The binder covered a largely nonpolar surface of dihydrofolate reductase from Actinomycetota, where strands, helices and loops presented hydrophobic side chains bordered by exposed backbone and a few charges. Every structure and effect described here came from computational prediction, and none was confirmed by experiment.

The target sequence was: MIRAIAAIDDRLGLATDTGIPWNVPADVAHFRAMTASSNVLMGYATYAEFDRPMPERINYVATRRVEALRTGFMAVDDVVSFLSTGLVGDIWIIGGAAVYASTLPFIQELSLTRVQGDFGCTKFFPPFETSFRLTAEAVPPAADGVPAVRFQTWQRDLGLSKSEEAEDRSSSS

The starting design, a 66-residue minibinder, was: MSRSSKIAFVRKFLRQVRKQYGDLSDEDLEEVEAEALRKIENGEEINLVELFKRILRLARRARRRR

A model of the two together, with the target as the first chain:
């Protein structure tokens, strides 16, 4: 199954030019729990923030620069072809913005941390709400000085919407 | 996906492995490749995670033999 995990603000913001602008320890723990022992796919900028690969999985990096990667990271030079092979198994797309955008058509499930507020981000998660349906939400305990968050699961919507026959005017489709 | 596309992907994957894990003998890596390619040719399922775990086990054994 192809899944994505991200933390986004009220404007779908992922990061500023200087990095992630919030500090939410519960999200770090959530990321670890959700991705535990699953393969990951990341962009080069995200890869650069890891000193070493996450253990017990394959750490894929979307890049054509194979020789630039540290040991334990595996290059993927054609993400579309890679995700179409049927060889990927269970995989989490973990960012950044360009990788989320290019992989969104393949993603079946989103694990989204909704960070309350507008943090002035310059990098954004792609618009997703017309293609996915919210299926679960959890609110972790509040903590002083930490933005409020919600943990959401979204499933890809198969486009099976039922319009009432009286609304055949199709303003809602 | 076509057999040829799967074969091409597995070969690219194993070329990266060869560059990163210098303790592996060419014979061990060739054996792993031959088995994976045989499975693809026969229409059998392959799993890259199990392939990678096998490579890591072989690399650990190679270090112990030195």
């Amino acid at each position: 199954m192809i899944r994505a995990i991200a933390a986004i603000d009220d404007r779908l913001g992922l990061a500023t030019d200087t990095g992630i602008p919030w500090n939410v320890p519960a999200d770090v723990a959530h990321f670890r729990a959700m991705t535990a022992s699953s393969n990951v796919l990341m962009g080069y900028a995200t890869y650069a923030e890891f000193d070493r690969p996450m253990p017990e999985r394959i750490n894929y990096v979307a890049t054509r620069r194979v020789e630039a990667l540290r040991t334990g990271f595996m290059a993927v030079d054609d993400v579309v072809s890679f995700l179409s092979t049927g060889l990927v198994g269970d995989i989490w797309i973990i960012g950044g913005a360009a990788v989320y955008a290019s992989t969104l058509p393949f993603i079946q499930e989103l694990s989204l941390t909704r960070v309350q507020g507008d943090f002035g981000c310059t990098k954004f998660f792609p618009p997703f709400e017309t293609s996915f349906r919210l299926t679960a939400e959890a609110v972790p305990p509040a903590a002083d000085g930490v933005p409020a968050v919600r943990f959401q699961t979204w499933q890809r919507d198969l486009g099976l919407s039922k319009s009432e026959e009286a609304e055949d005017r199709s303003s809602s489709s | 996906m076509s057999r040829s596309s799967k074969i091409a992907f597995v070969r690219k994957f194993l070329r990266q492995v060869r560059k990163q894990y210098g303790d592996l003998s060419d014979e061990d890596l060739e054996e792993v490749e031959a088995e994976a390619l045989r499975k693809i040719e026969n229409g059998e399922e392959i799993n890259l995670v199990e392939l990678f775990k096998r490579i890591l086990r072989l690399a650990r054994r190679a270090r112990r033999r030195r």

From the binder's first helix, Phe9 lay against target Phe82, and Phe13 against target Ile58 and Met74. On the same helix, Lys12 formed a salt bridge with target Asp77, while Gln16 and Gln20 made hydrogen bonds to the target backbone. Leu48 and Phe52, on the binder's third helix, met target Leu87 and Ile58, respectively. Each design was compared with its parent, the best design up to that point.

The paired replacements Q20W and L48F were predicted to impair binding severely. In the parent, binder Gln20 had rested on target Thr71 and hydrogen-bonded to the backbone of Gly72 and Phe73, while binder Leu48 met target Leu87. The new design could not be placed reliably on the target, so its contacts were unknown, and neither aromatic ring could be blamed individually.

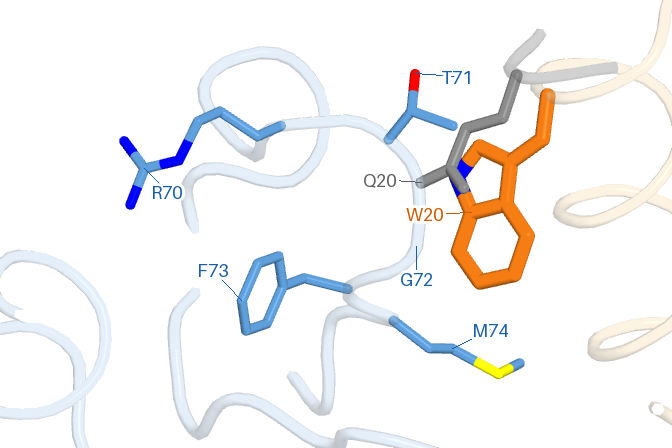
Q20W is shown near target Thr71, Gly72 and Phe73, with the old side chain gray, the new one orange and target residues blue. Only one of the repeated predictions is pictured each time, with dashes for its possible hydrogen bonds; the text counts only contacts that most of the models share.

Y21F left predicted affinity about the same. Tyr21, in the loop after the binder's first helix, had leaned on target Thr71, whereas phenylalanine found no consistent partner. In this parent, the hydroxyl and the contact appeared dispensable.

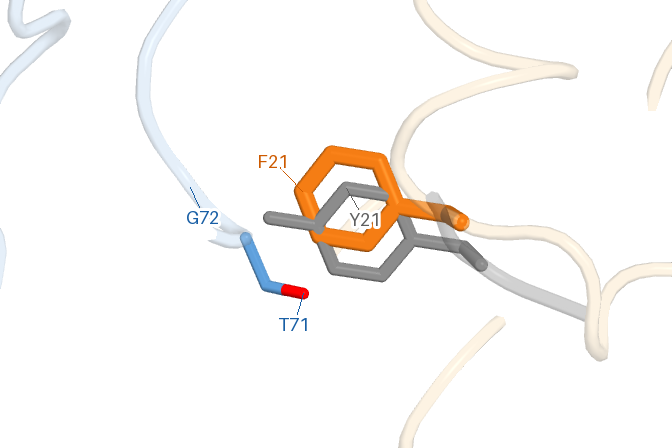
Y21F is shown with target Thr71 and Gly72.

With K19R, predicted affinity increased. Lys19, on the binder's first helix, had no persistent contact with the target; arginine just grazed Val66, and binder Val49 came to rest on target Ile58. The longer side chain may have helped seat the helix, although so light a touch was an incomplete explanation. This design became the parent.

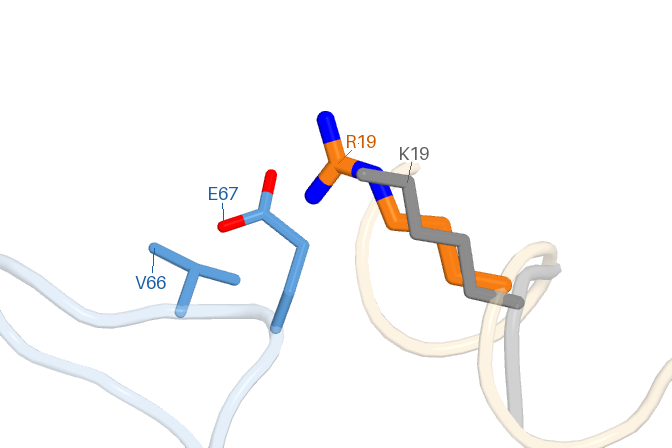
K19R is shown with target Val66 and Glu67.

K12D was predicted to impair binding. The salt bridge from binder Lys12 to target Asp77 gave way to a marginal contact with Ala75. Binder Arg19 engaged target Val66 more closely, but binder Phe9, Tyr21 and Val49 lost packing contacts. Exchanging an attractive charge for a like charge near Asp77 was a plausible cause.

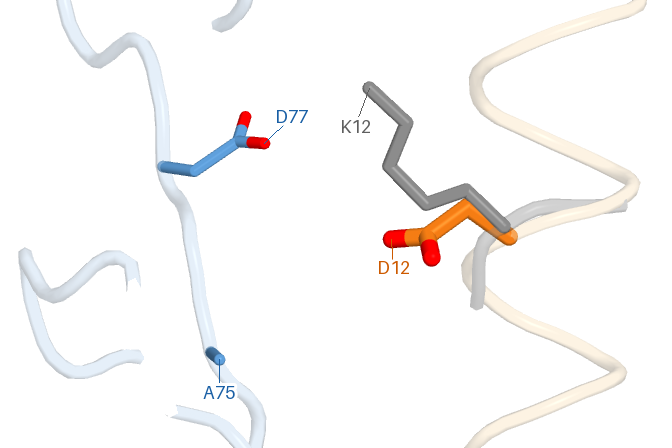
K12D is shown with target Ala75 and Asp77.

Predicted affinity also decreased with V10S. Val10, on the binder's first helix, had only brushed target Leu87, and serine made no lasting contact. Binder Arg19 took over the salt bridge to target Asp77 from Lys12, and Gln16 and Gln20 lost their hydrogen bonds to the target backbone at Ala75 and Gly72. These distant changes suggested that valine helped position the helix.

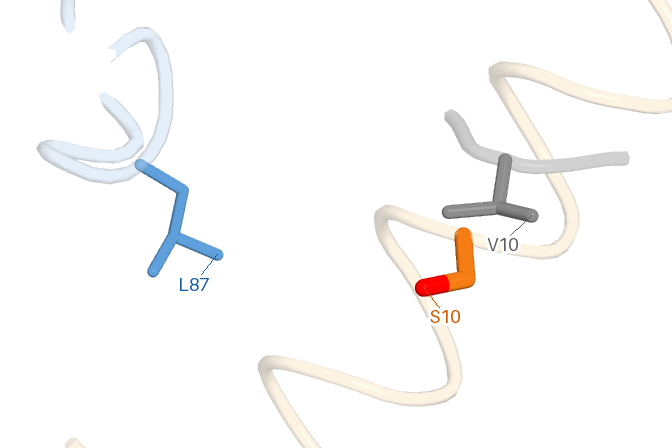
V10S is shown with target Leu87.

The replacement F13R was predicted to impair binding. Binder Phe13 had covered target Ile58 and Met74; arginine lay against Phe82 instead, and the binder shifted on the surface. Arg19 again displaced Lys12 as the partner of target Asp77, and Gln20 lost its bond to target Gly72. A charged group was probably ill suited to the nonpolar site that the ring had occupied.

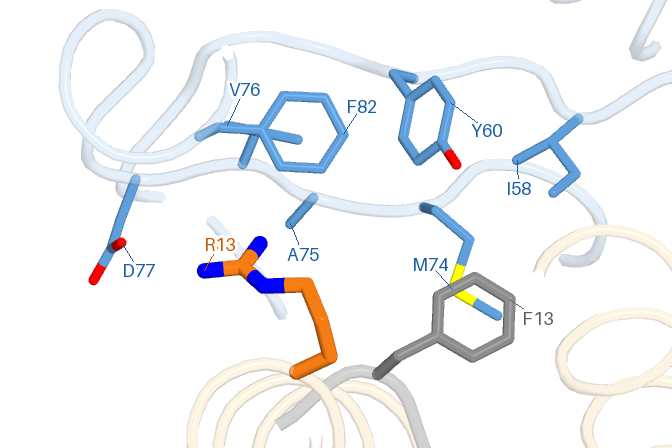
F13R is shown with target Ile58, Tyr60, Met74 and Phe82.

For K53Y, predicted affinity decreased. Lys53, on the binder's third helix, had formed a salt bridge with target Glu56. Tyrosine packed against Glu56 and Arg57 and hydrogen-bonded to their backbone, but these additions apparently did not repay the loss of the charge pair.

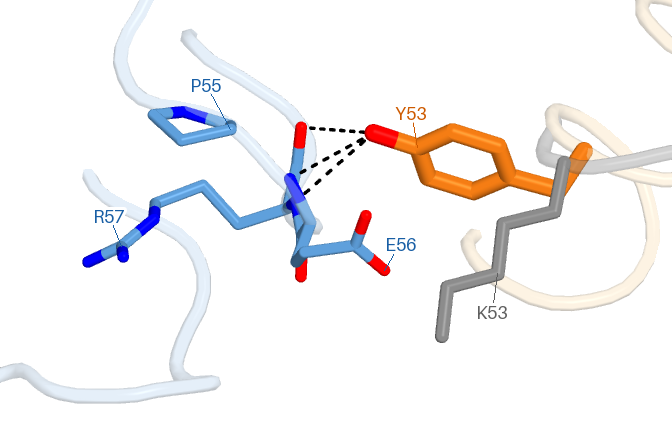
K53Y is shown with target Pro55, Glu56 and Arg57.

Y21F, now made in the parent carrying Arg19, was predicted to impair binding greatly. Phenylalanine rested on target Thr71 just as tyrosine had, so the contacts offered no explanation. A replacement tolerated in one parent could not be assumed harmless in another.

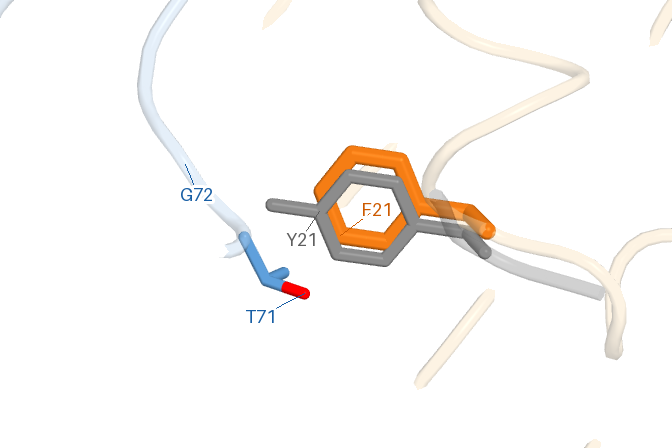
Y21F is shown beside target Thr71 and Gly72.

When Y21F was combined with V49E, predicted affinity was essentially unchanged from the parent. Binder Phe21 lost touch with target Thr71, and position 49 traded packing on target Ile58 for a hydrogen bond to Asn39. Binder Leu48 gained a backbone-to-backbone hydrogen bond with target Leu87, while binder Phe52 left target Met74. Since Y21F alone had been costly in this parent, Glu49 seemed to compensate, perhaps by reseating the third helix.

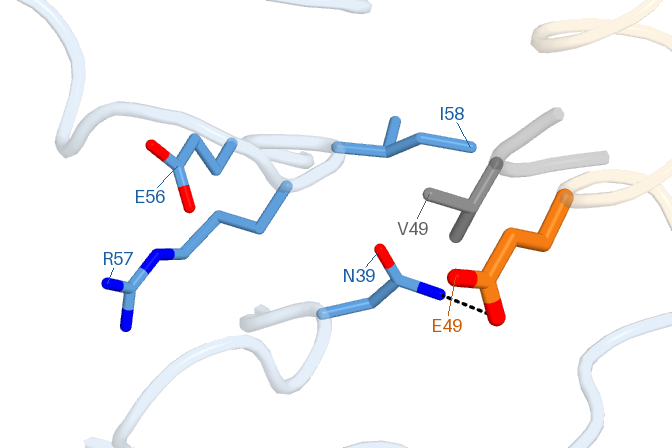
V49E is shown with target Asn39, Glu56, Arg57 and Ile58.

F13Y caused a large decrease in predicted affinity. Where binder Phe13 had packed against target Ile58 and Met74, tyrosine yielded no dependable model of the complex. The only chemical difference was a hydroxyl, which suggested, together with F13R, that this site accommodated polar groups poorly.

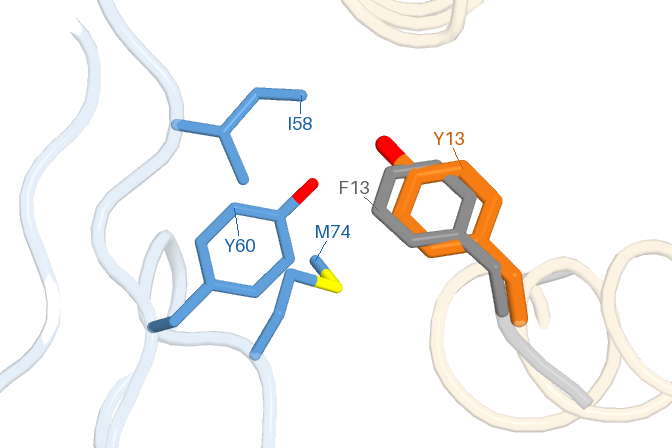
F13Y is shown with target Ile58, Tyr60 and Met74.

Together, Q20Y and V49H were predicted to leave binding much as it was. Binder Tyr20 kept the contact with target Thr71 and the backbone hydrogen bond to Phe73, lost the bond to Gly72, and added packing on Met74. Binder His49 exchanged target Ile58 for a hydrogen bond to Asn39, with much the same rearrangement as had accompanied Glu49. Gains and losses may have balanced, and the parent was retained.

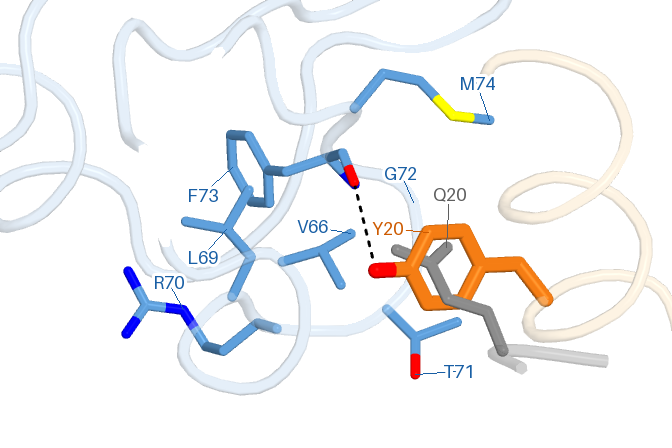
Q20Y is shown with target Thr71, Gly72, Phe73 and Met74.

R19I was predicted to impair binding. Isoleucine packed against target Val66 and Glu67, where binder Arg19 had merely skimmed Val66, so more contact brought no benefit. A long, positive side chain may have better suited this edge near acidic Glu67, although charge alone could not explain why arginine had surpassed lysine.

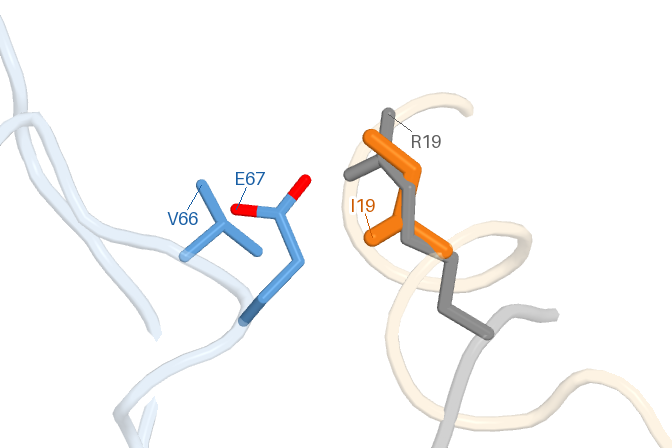
R19I is shown with target Val66 and Glu67.

With Q20T, predicted affinity decreased sharply. Threonine still touched target Thr71 but made neither of the hydrogen bonds from binder Gln20 to the backbone of Gly72 and Phe73. Binder Tyr21, Val49 and Phe52 also lost their contacts with target Thr71, Ile58 and Met74, respectively. Threonine was probably too short to reach a backbone that glutamine and tyrosine could both engage.

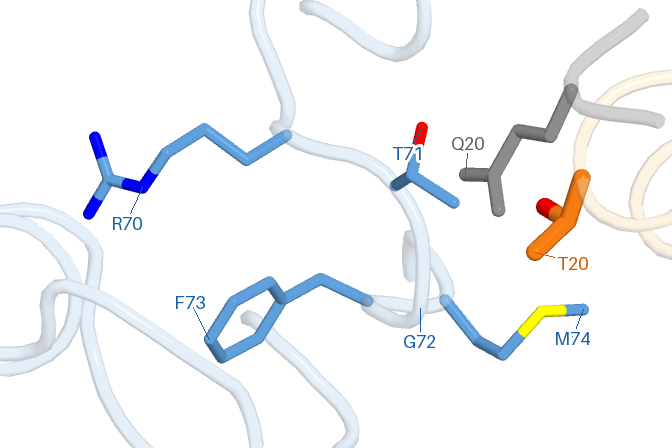
Q20T is shown with target Thr71, Gly72 and Phe73.

K12N was predicted to impair binding. Asparagine found no stable partner in place of the salt bridge from binder Lys12 to target Asp77, and binder Val49 lost contact with target Ile58. Because both a neutral and an acidic replacement fell short, the long, positive lysine itself appeared valuable.

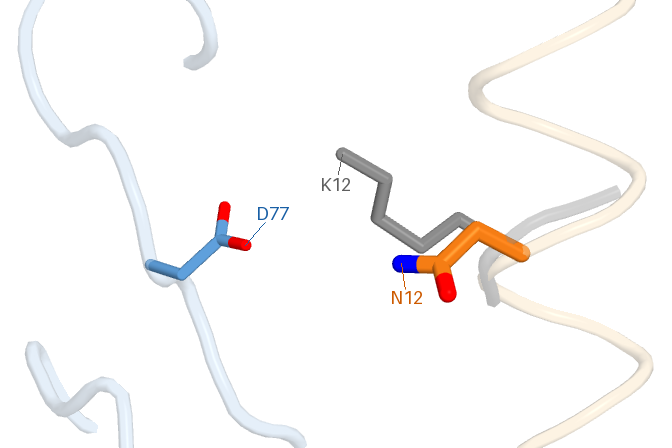
K12N is shown with target Asp77.

L48M produced a large increase in predicted affinity. Leu48, on the binder's third helix, had packed on target Leu87, whereas methionine lightly touched Ile58, Tyr60 and Leu87. Its flexible, unbranched chain may have fitted more easily among these residues, though such faint contacts hardly accounted for the size of the gain. The design, carrying Arg19 and Met48, became the parent.

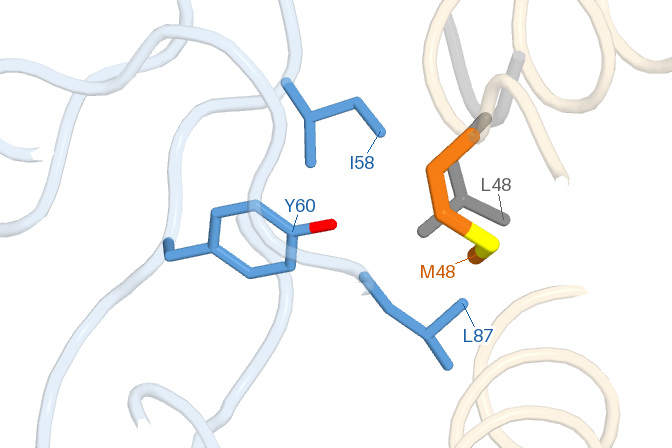
L48M is shown with target Ile58, Tyr60 and Leu87.

In this parent, Y21R was predicted to impair binding markedly. Arginine did not maintain the contact of binder Tyr21 with target Thr71. Farther away, binder Phe52 moved from target Met74 to Arg57, and binder Lys53 lost its salt bridge with target Glu56, suggesting that the disturbance had spread to the third helix.

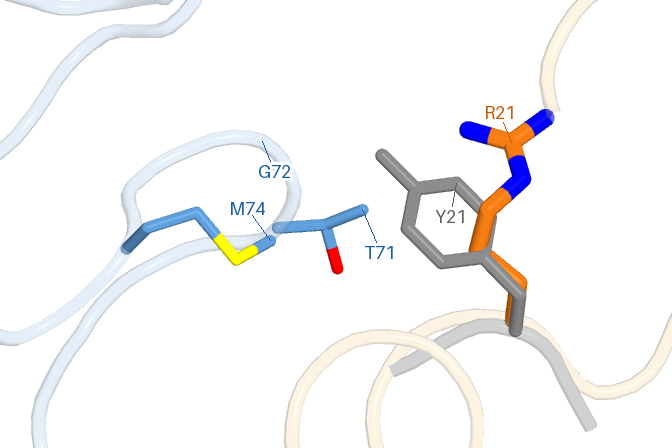
Y21R is shown with target Thr71, Gly72 and Met74.

Y21S likewise brought a steep decrease in predicted affinity. Serine offered a hydroxyl without a ring and had no regular contact with the target, whereas binder Tyr21 had reached Thr71. Loss of that contact could not explain all the results at this position, since Phe21 had been tolerated without it and unfavorable with it. Tyrosine may also have supported the binder's own loop.

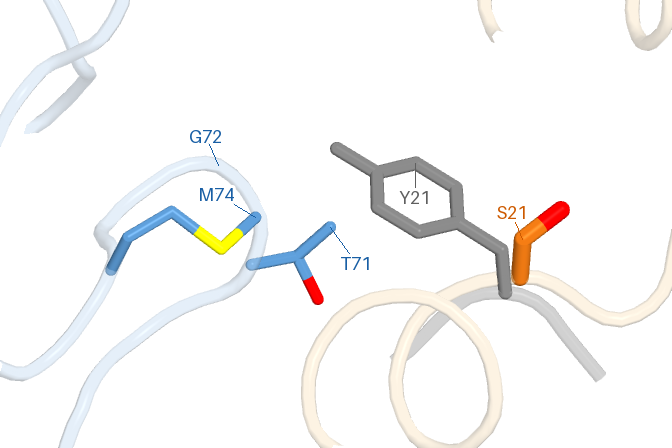
Y21S is shown with target Thr71, Gly72 and Met74.

The combination of S5R and V49L was predicted to improve binding. At position 5, on the binder's first helix, a glancing contact with target Thr85 became an equally light one with Ser81. Binder Leu49 packed on target Arg57, where valine had met Ile58, and binder Met48 settled against target Leu87. Closer packing of the third helix was a possible reason, but neither replacement was tested alone. Both were carried into the new parent.

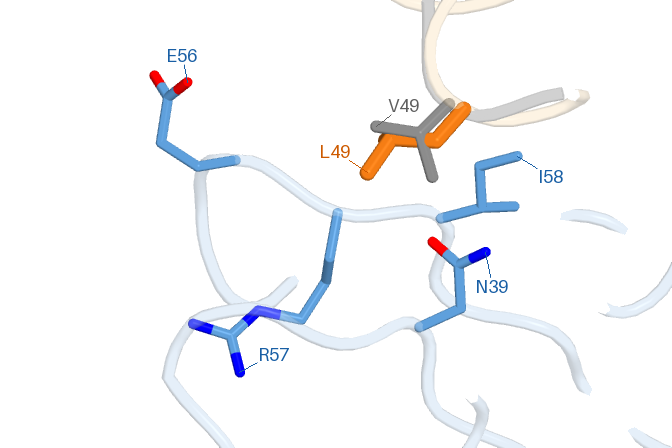
V49L is shown with target Asn39, Glu56, Arg57 and Ile58.

F52Y made no appreciable difference to predicted affinity. On the binder's third helix, tyrosine lay against target Ile58 and Met74 just as phenylalanine had. Unlike position 13, which met the same residues, this position apparently had room for a hydroxyl. The parent kept Phe52.

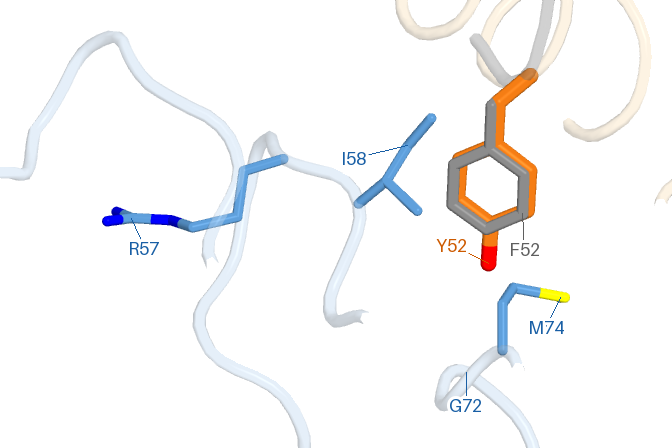
F52Y is shown with target Arg57, Ile58, Gly72 and Met74.

The best design overall carried S5R, K19R, L48M and V49L. Its interface was modelled with confidence, and its predicted affinity was far higher than that of the starting design.

Its sequence was: MSRSRKIAFVRKFLRQVRRQYGDLSDEDLEEVEAEALRKIENGEEINMLELFKRILRLARRARRRR

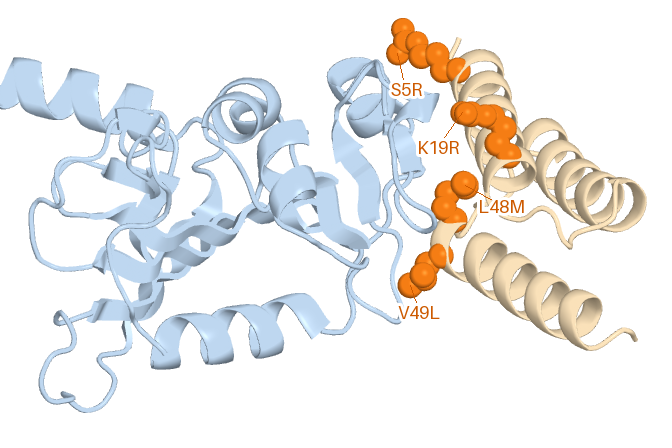
The whole final complex is shown with the target pale blue, the binder pale orange and the side chains that differ from the start as orange spheres.

The predictions favored a binder that covered target Ile58, Tyr60, Met74, Phe82 and Leu87 with nonpolar side chains. Phenylalanines at binder positions 9 and 13, an aromatic ring at 52 and a flexible methionine at 48 supplied much of this cover, with Val10 in apparent support. Around them, the favored binder had lysines at 12 and 53 for target Asp77 and Glu56, glutamine at 16 for the backbone of target Ala75, and a side chain at 20, such as glutamine, long enough to hydrogen-bond to the backbone of target Phe73. Arginine was preferred at 19, tyrosine was the most dependable choice at 21, and Leu49 was favored in company with Arg5. The predictions argued against polar groups at binder positions 10 and 13, a short side chain at 20, replacing Tyr21, and giving up either lysine's salt bridge, even in exchange for additional contacts.